Scientist: The target is a bacterial 2-amino-4-hydroxy-6-hydroxymethyldihydropteridine pyrophosphokinase, with this sequence: MSANETAGGGGLVANVFIGLGSNLGDRRRWLEQALAKLQAHPAVKVQRQSSLYRTEPVGLREQPEFLNQVVEVATRLAAPALLEVLLQIEKDLGRVREQKWGPRNIDLDLLAYDQLQLEAPALRLPHPALRARRFVLAPWAEIAPDFVLPDAKQTVAALLQQCPDHAAVIKLET

The starting binder is a nanobody, numbered sequentially along its chain: EVQLVESGGGLVQAGGSLRLSCVASGITISYHELAWYRQPPGNERDWVATIKDEGTNYADSVKGRFTVSRDNAKNTLYLQMNSLEPEDTATYYCWDRHFQIWGQGTLVTVSS

Modelled complex:
């Protein structure tokens, strides 16, 4: 699939997964605002959203814990165009200080775009790092345990079961 | 064991240079969003620099003096620090956003 290809005529691409994360300020509010901006975008329809999950960053004990969530969307946007929407949402919510690539209130990451495999600067799909972490796999398995990642040829549930990452991941009540 | 380990800190006179290293083990960092932070004595941790596939960026206080880079073959992130000032005194930490992991830190002390 070329970088310029749009979704077919009138159709929505399903099985598109986005990771959301925040460890600054009012983390739940940042996640809620990011999700609201996704839901408001005319080319994007949120299909499913996981619970929030709390995780502690590895290495240093006294750092703020992350809240993480995975959502499934349907979209008529090609993957690069969807990435630009995610980056704009990060920017809109992101910053008192306007420091490019400095600390930001919300992280939005494209995890998978149906069965697309893409390896380009700034956009690798399925996301090769994040899809190996428990803080991504746990919320993802909550909403789409049977989704098969095209590079691993395994389901999200199987990857979670095999995941060697021991960081604490706690599902939160709504 | 997944780890990030910083090294290269030490005592240096103002105007001098140091190069910090952050070696990753148990993970591959070649395409990750990586960053350097620093924590001055008695203060909060501050962002210093970020490297992504698309490029690099820096806090205003270090632009033109510090350079972040990486060597994928060595699985290592670097921070070249030039024209050091006493205000650069801090413990320096590397951060991998994708794995949500910190290094243990390396102390840089800049004397007048």
């Amino acid at each position: 699939m070329s970088a310029n290809e749009t979704a077919g005529g009138g159709g929505l691409v399903a099985n598109v997964f986005i990771g959301l994360g925040s460890n600054l300020g009012d983390r739940r509010r940042w996640l809620e605002q990011a999700l609201a901006k996704l839901q408001a975008h005319p080319a994007v329809k949120v299909q499913r959203q996981s619970s929030l999950y709390r995780t502690e960053p590895v290495g240093l004990r006294e750092q703020p814990e992350f809240l993480n969530q995975v959502v499934e969307v349907a979209t008529r946007l090609a993957a690069p165009a969807l990435l630009e929407v995610l980056l704009q949402i990060e920017k809109d919510l992101g910053r008192v200080r306007e420091q490019k690539w400095g600390p930001r209130n919300i992280d939005l990451d494209l995890l998978a775009y149906d069965q697309l495999q893409l390896e380009a600067p700034a956009l690798r799909l399925p996301h090769p790092a994040l899809r190996a972490r428990r803080f991504v796999l746990a919320p993802w398995a909550e909403i789409a345990p049977d989704f098969v990642l095209p590079d691993a040829k395994q389901t999200v549930a199987a990857l979670l079961q095999q995941c060697p990452d021991h960081a604490a991941v706690i599902k939160l009540e709504t | 064991e997944v780890q990030l380990v910083e090294s290269g800190g030490g005592l240096v006179q103002a105007g001098g240079s140091l190069r910090l290293s952050c070696v990753a083990s148990g993970i591959t960092i070649s395409y990750h969003e990586l960053a350097w932070y620093r924590q001055p004595p008695g203060n909060e941790r501050d962002w210093v620099a970020t490297i992504k596939d698309e490029g690099t960026n820096y806090a205003d206080s270090v632009k033109g003096r510090f350079t972040v880079s990486r060597d994928n073959a060595k699985n290592t992130l670097y921070l070249q620090m030039n024209s050091l000032e006493p205000e650069d005194t801090a413990t320096y930490y590397c951060w991998d956003r994708h794995f949500q992991i910190w290094g243990q830190g390396t102390l840089v002390t800049v004397s007048s």

Where does it sit?

Colleague: Its CDR3 lies against the target's Phe66, the acidic strand residues Asp107 and Asp109, and the stretch from His127 to Phe135. CDR2 and the framework meet the target loop around Trp101, while CDR1 reaches the target's Arg104 and Arg124. All structures and outcomes here are computed rather than measured, reflecting a model's assessment of the interface. Each trial is compared with the reference, the best design so far.

Scientist: What happens with Y31N, T56N and R97V?

Colleague: Predicted affinity is much lower. In the reference, binder Tyr31 in CDR1 rests against target Arg124, Pro128 and Ala129, and binder Thr56 in CDR2 grazes target Trp101. Binder Arg97 in CDR3 forms salt bridges with target Asp107 and Asp109. The variant has no reliable pose, so its contacts are unknown. Valine cannot pair with those carboxylates, a plausible cost, though the other replacements may contribute.

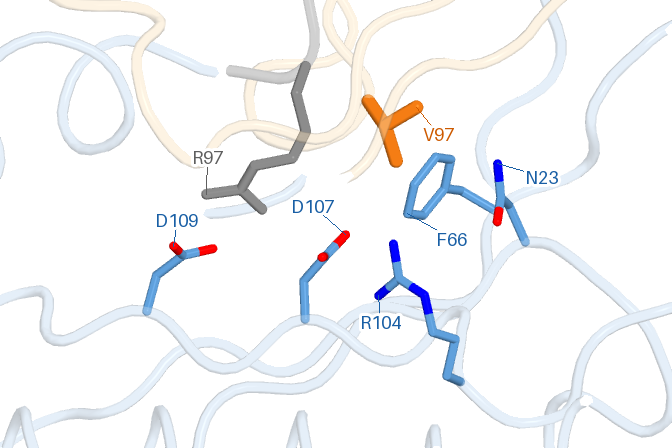
R97V near target Arg104, Asp107 and Asp109, with the old side chain gray, the new one orange and target residues blue. Dashes in these pictures mark polar contacts in a single prediction; a bond that most other predictions lack is treated as absent in the text.

Scientist: And G55A with Q100E?

Colleague: The calculation strongly disfavors them. Binder Gly55 in CDR2 only brushes target Trp101, but binder Gln100 in CDR3 hydrogen-bonds to target Thr55 and the Val58 backbone, and lies against Phe66 and Phe135. No dependable pose emerges. I suspect glutamate's negative charge is poorly suited to aromatic surroundings near the target's aspartates.

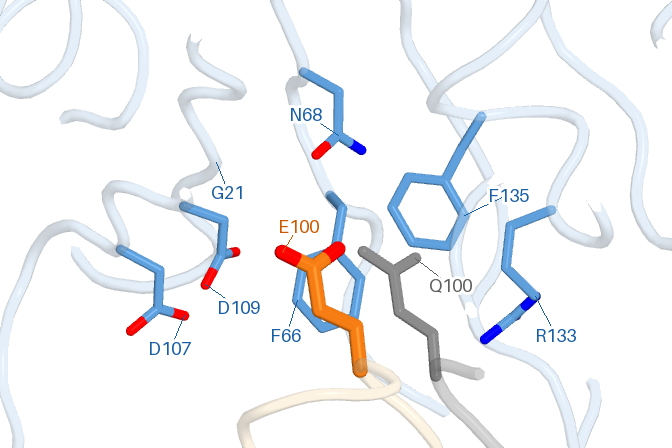
Q100E with target Phe66, Asn68, Asp107, Asp109 and Phe135.

Scientist: What about T56G and F99W?

Colleague: Predicted affinity is essentially unchanged, and the reference stays. Binder Gly56 has no consistent target contact. In CDR3, binder Trp99 keeps phenylalanine's packing and backbone hydrogen bond with target Arg133, but not its contact with Ala129. Binder Tyr31 also leaves target Pro128 and Ala129, and binder Glu54 leaves target Trp101, so these contacts appear dispensable.

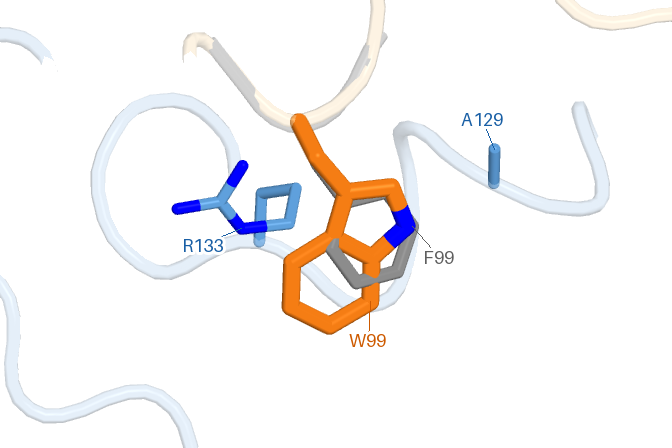
F99W beside target Ala129 and Arg133.

Scientist: How do D53W and W95L fare?

Colleague: They are predicted to weaken binding. Binder Asp53 in CDR2 makes a salt bridge with target Arg124, and binder Trp95 in CDR3 covers target Pro57 and Phe66. Tryptophan cannot supply that charge pairing, and leucine offers less surface than an indole ring. With the pose uncertain, either could be responsible.

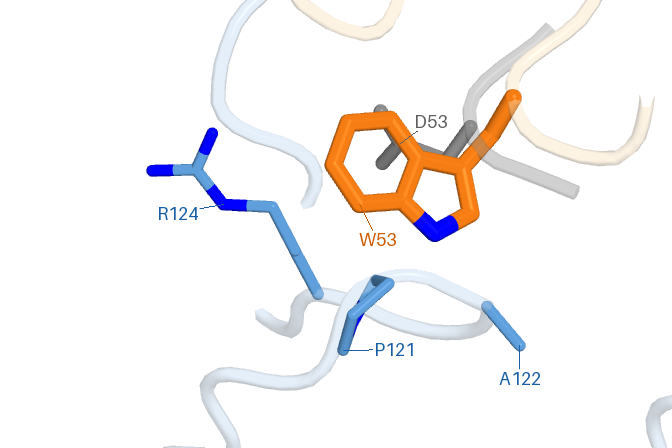
D53W near target Pro121, Ala122 and Arg124.

Scientist: Suppose CDR3 takes R97N, H98L and F99E.

Colleague: Predicted affinity decreases sharply, and the model cannot place the binder with confidence. Binder His98 originally sits against target His127 and Ala129, next to binder Phe99 on target Ala129 and Arg133. The replacements remove both rings along with the positive charge facing the aspartates, so the whole loop may fit less well.

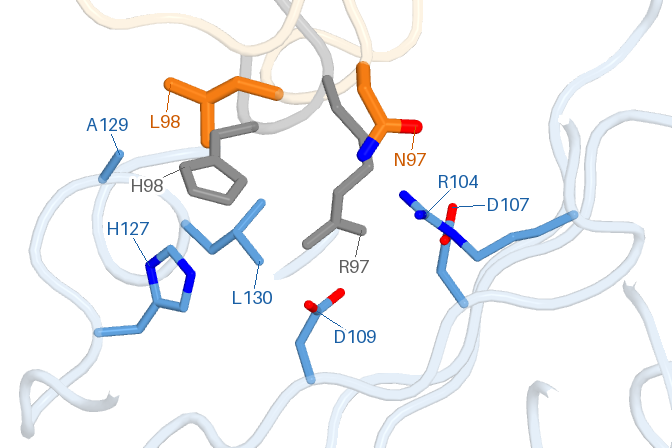
H98L and R97N with target Asp107, Asp109, His127 and Ala129.

Scientist: What do K52Q and R97Q do?

Colleague: That pair is computed to be highly unfavorable. Binder Lys52 in CDR2 leans on target Trp101. Binder Arg97 lies close to the like-charged target Arg104, so a neutral residue could relieve some repulsion, but glutamine also gives up the salt bridges. There is no trustworthy pose; my inference is that the attraction matters more.

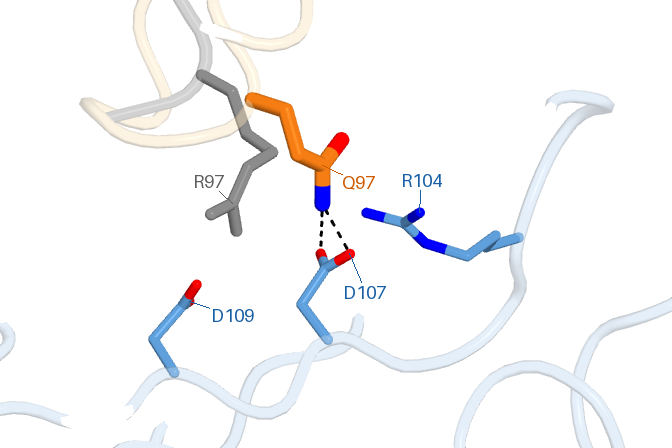
R97Q beside target Arg104, Asp107 and Asp109.

Scientist: And N57Q together with R97M?

Colleague: They are predicted to weaken binding greatly, again without a settled pose. Binder Asn57 in CDR2 hydrogen-bonds to the target's Lys100 backbone and touches Trp101, and the longer glutamine might misplace that amide. Methionine retains much of arginine's reach without its charge, which suggests that length alone is insufficient at binder position 97.

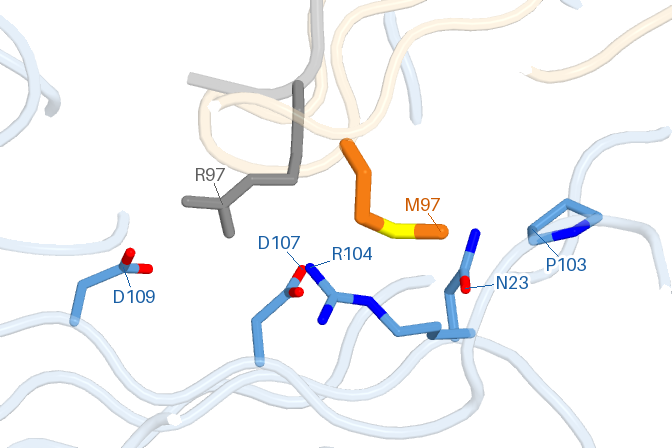
R97M among target Pro103, Arg104, Asp107 and Asp109.

Scientist: What is the outcome for G55P and F99I?

Colleague: Predicted affinity is lower. Proline restricts the CDR2 backbone where glycine allows flexibility. Isoleucine branches close to the main chain, which could disturb the way binder residue 99 meets target Arg133. Both explanations are tentative because the variant's placement is unresolved.

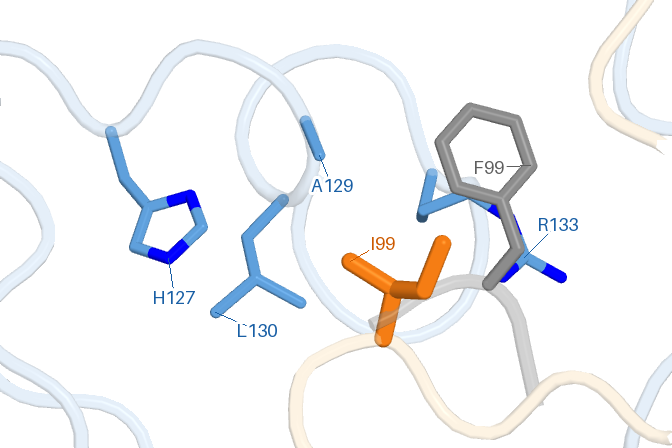
F99I near target His127, Ala129, Leu130 and Arg133.

Scientist: How about Y31D, K52I and H98D?

Colleague: The calculation disfavors this set and gives no firm pose. Short, charged aspartates replace the binder rings that flank target Ala129, and isoleucine replaces the lysine on target Trp101. A carboxylate may be a poor partner for the largely nonpolar Ala129 patch, but the replacements cannot be separated.

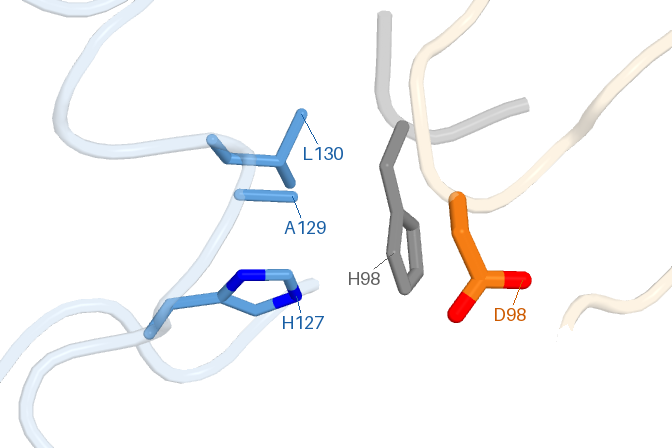
H98D beside target His127, Ala129 and Leu130.

Scientist: What if Y31D comes with K52R and Q100R?

Colleague: Predicted affinity decreases, so the starting design remains the reference. Binder position 31 loses its ring against target Arg124, Pro128 and Ala129. Position 52 keeps a positive charge in a bulkier form, and position 100 gains one where glutamine meets target Thr55 and Phe66. Lacking a reliable pose, I cannot say which is costly.

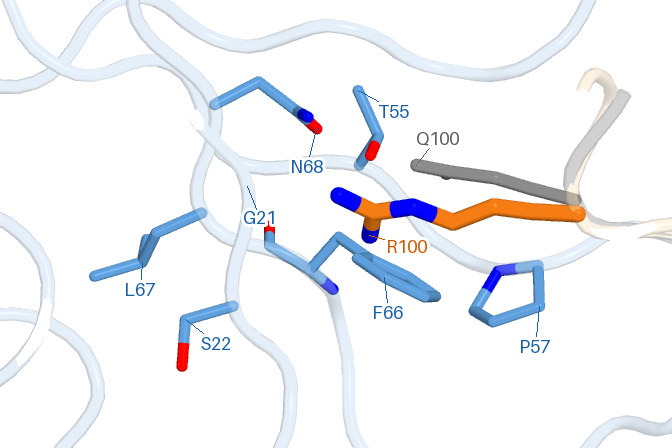
Q100R, with the variant laid onto the earlier design's pose, near target Thr55, Pro57, Phe66 and Asn68.

Scientist: What follows from E33D and R97A?

Colleague: They are strongly disfavored by the calculation, with no convincing pose. Binder Glu33 in CDR1 forms a salt bridge with target Arg104, which the shorter aspartate may struggle to reach. Alanine offers nothing to target Asp107 and Asp109. Every variant lacking binder Arg97 shows a large predicted loss, which implicates that residue, although it is never replaced alone.

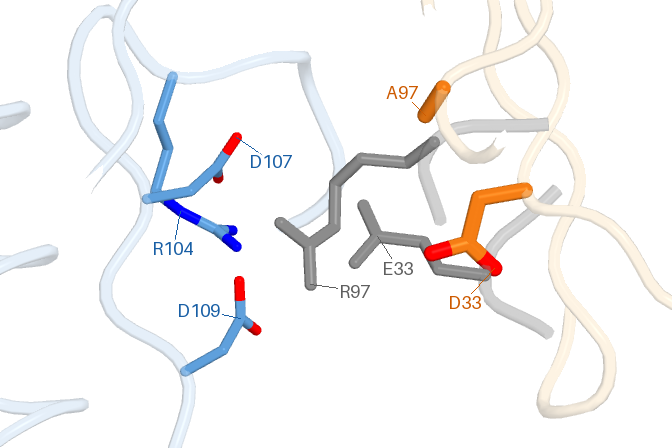
R97A and E33D with target Arg104, Asp107 and Asp109.

Scientist: And H32Y with H98S?

Colleague: Predicted affinity stays about level, and neither is kept. Both binder histidines originally pack against target Ala129. Tyr32 in CDR1 and Ser98 in CDR3 only skim that region. Binder Tyr31 loses target Pro128 and Ala129, and binder Trp95 loses target Pro57, while binder Arg97 gains a salt bridge with target Glu90. These shifts may offset each other.

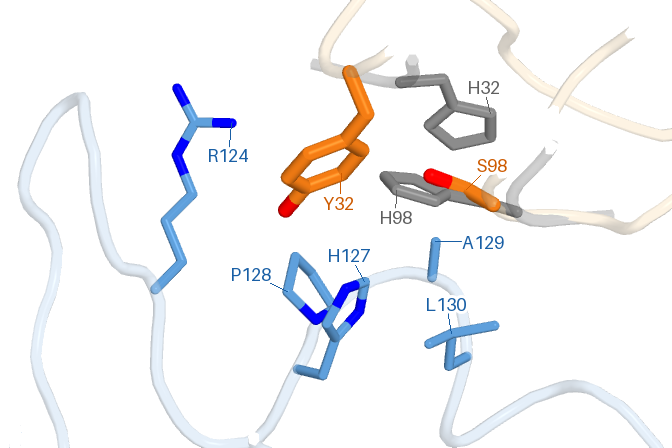
H98S and H32Y around target Arg124, His127, Pro128, Ala129 and Leu130.

Scientist: What do N57D and Q100R give?

Colleague: Predicted affinity increases, and both enter the new reference. Binder Asp57 hydrogen-bonds to the backbone of target Trp101 as well as Lys100, and packs against both; a carboxylate is a good acceptor for backbone amides. Binder Arg100 keeps glutamine's contacts with target Val58, Phe66 and Phe135, but hydrogen-bonds to Asn68 instead of Thr55. Its long, positive side chain plausibly suits aromatic rings near an acidic patch. Binder Arg97 also reaches target Glu90, while binder Tyr31 leaves target Ala129. Q100R appears in an unfavorable combination too, so its partners matter and it cannot take sole credit.

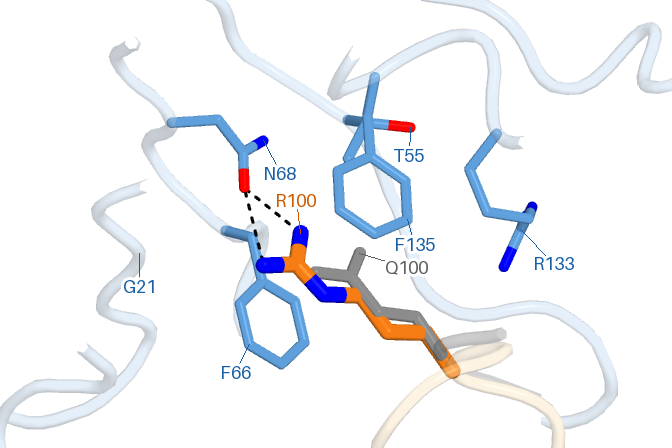
Q100R among target Thr55, Phe66, Asn68 and Phe135.

Scientist: On that reference, what about G55L, H98Y and F99L?

Colleague: They are predicted to strengthen binding substantially, and all carry forward into the new reference. Binder Tyr98 keeps histidine's contacts with target His127 and Ala129 and extends to Leu130, so the larger ring may cover this patch better. Binder Leu99 preserves the packing and backbone hydrogen bond with target Arg133. Binder Leu55 has no lasting target contact, though binder Asp53 nearby gains a hydrogen bond to the target's Ala122 backbone. The salt bridge to target Glu90 disappears. These modest differences do not fully explain so large a gain.

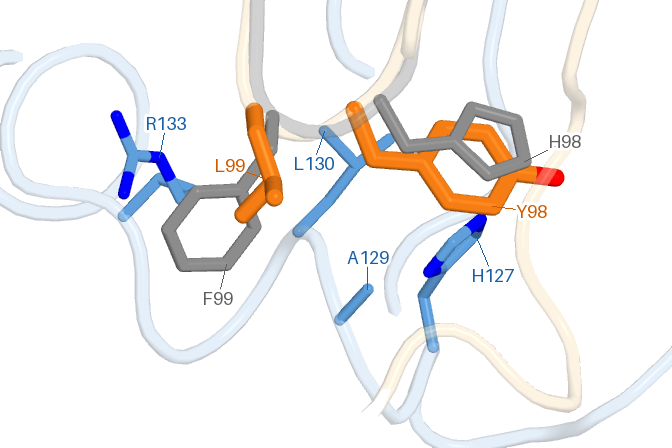
H98Y and F99L with target His127, Ala129, Leu130 and Arg133.

Scientist: And D57P with L99I?

Colleague: That combination is computed to be unfavorable, so the reference stands. Binder Pro57 still touches target Trp101 but loses aspartate's hydrogen bond to its backbone. Binder Ile99 retains leucine's contacts with target Arg133. Elsewhere, binder Asp53 loses its bond to target Ala122, binder Lys52 approaches the like-charged target Arg104, and binder Ile101 gains contact with target Val58. The CDR2 disruption seems the likelier cause, although both variants containing Ile99 have lower predicted affinity.

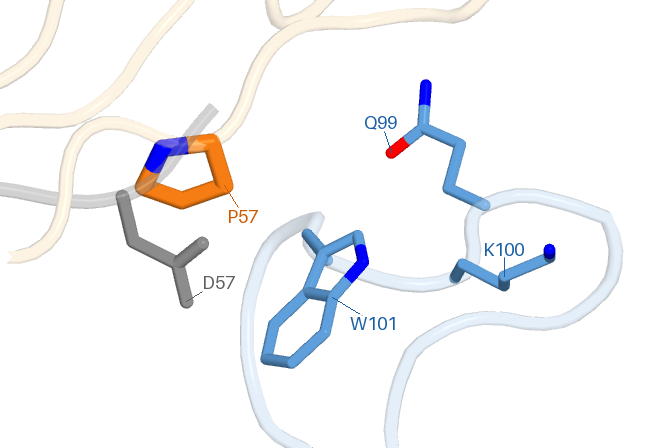
D57P beside target Gln99, Lys100 and Trp101.

Scientist: Which design comes out best overall?

Colleague: The one carrying G55L, N57D, H98Y, F99L and Q100R. Its modelled interface is confident, and its predicted affinity is far higher than the starting design's. Its sequence is: EVQLVESGGGLVQAGGSLRLSCVASGITISYHELAWYRQPPGNERDWVATIKDELTDYADSVKGRFTVSRDNAKNTLYLQMNSLEPEDTATYYCWDRYLRIWGQGTLVTVSS

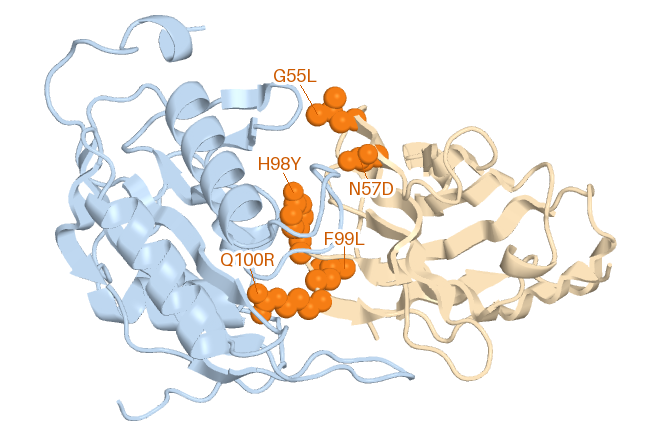
The final complex, with the target pale blue, the binder pale orange and side chains that differ from the start as orange spheres.

Scientist: So what does this target want from a binder?

Colleague: The predictions favor arginine at binder position 97, facing target Asp107 and Asp109, and acidic residues at binder positions 33 and 53, facing target Arg104 and Arg124. In CDR3, they favor the binder's Trp95 on target Phe66, Tyr98 across target His127, Ala129 and Leu130, Leu99 against target Arg133, and Arg100 by target Phe66, Phe135 and Asn68. The target's Trp101 loop suits a short hydrogen-bond acceptor such as aspartate at binder position 57, with support from the framework's Tyr37 and Trp47.

They disfavor combinations that remove the charge at binder position 97, put acidic residues at 31 or 98 through 100, or introduce proline at 55 or 57. Since the replacements always come in groups, each individual preference remains an inference.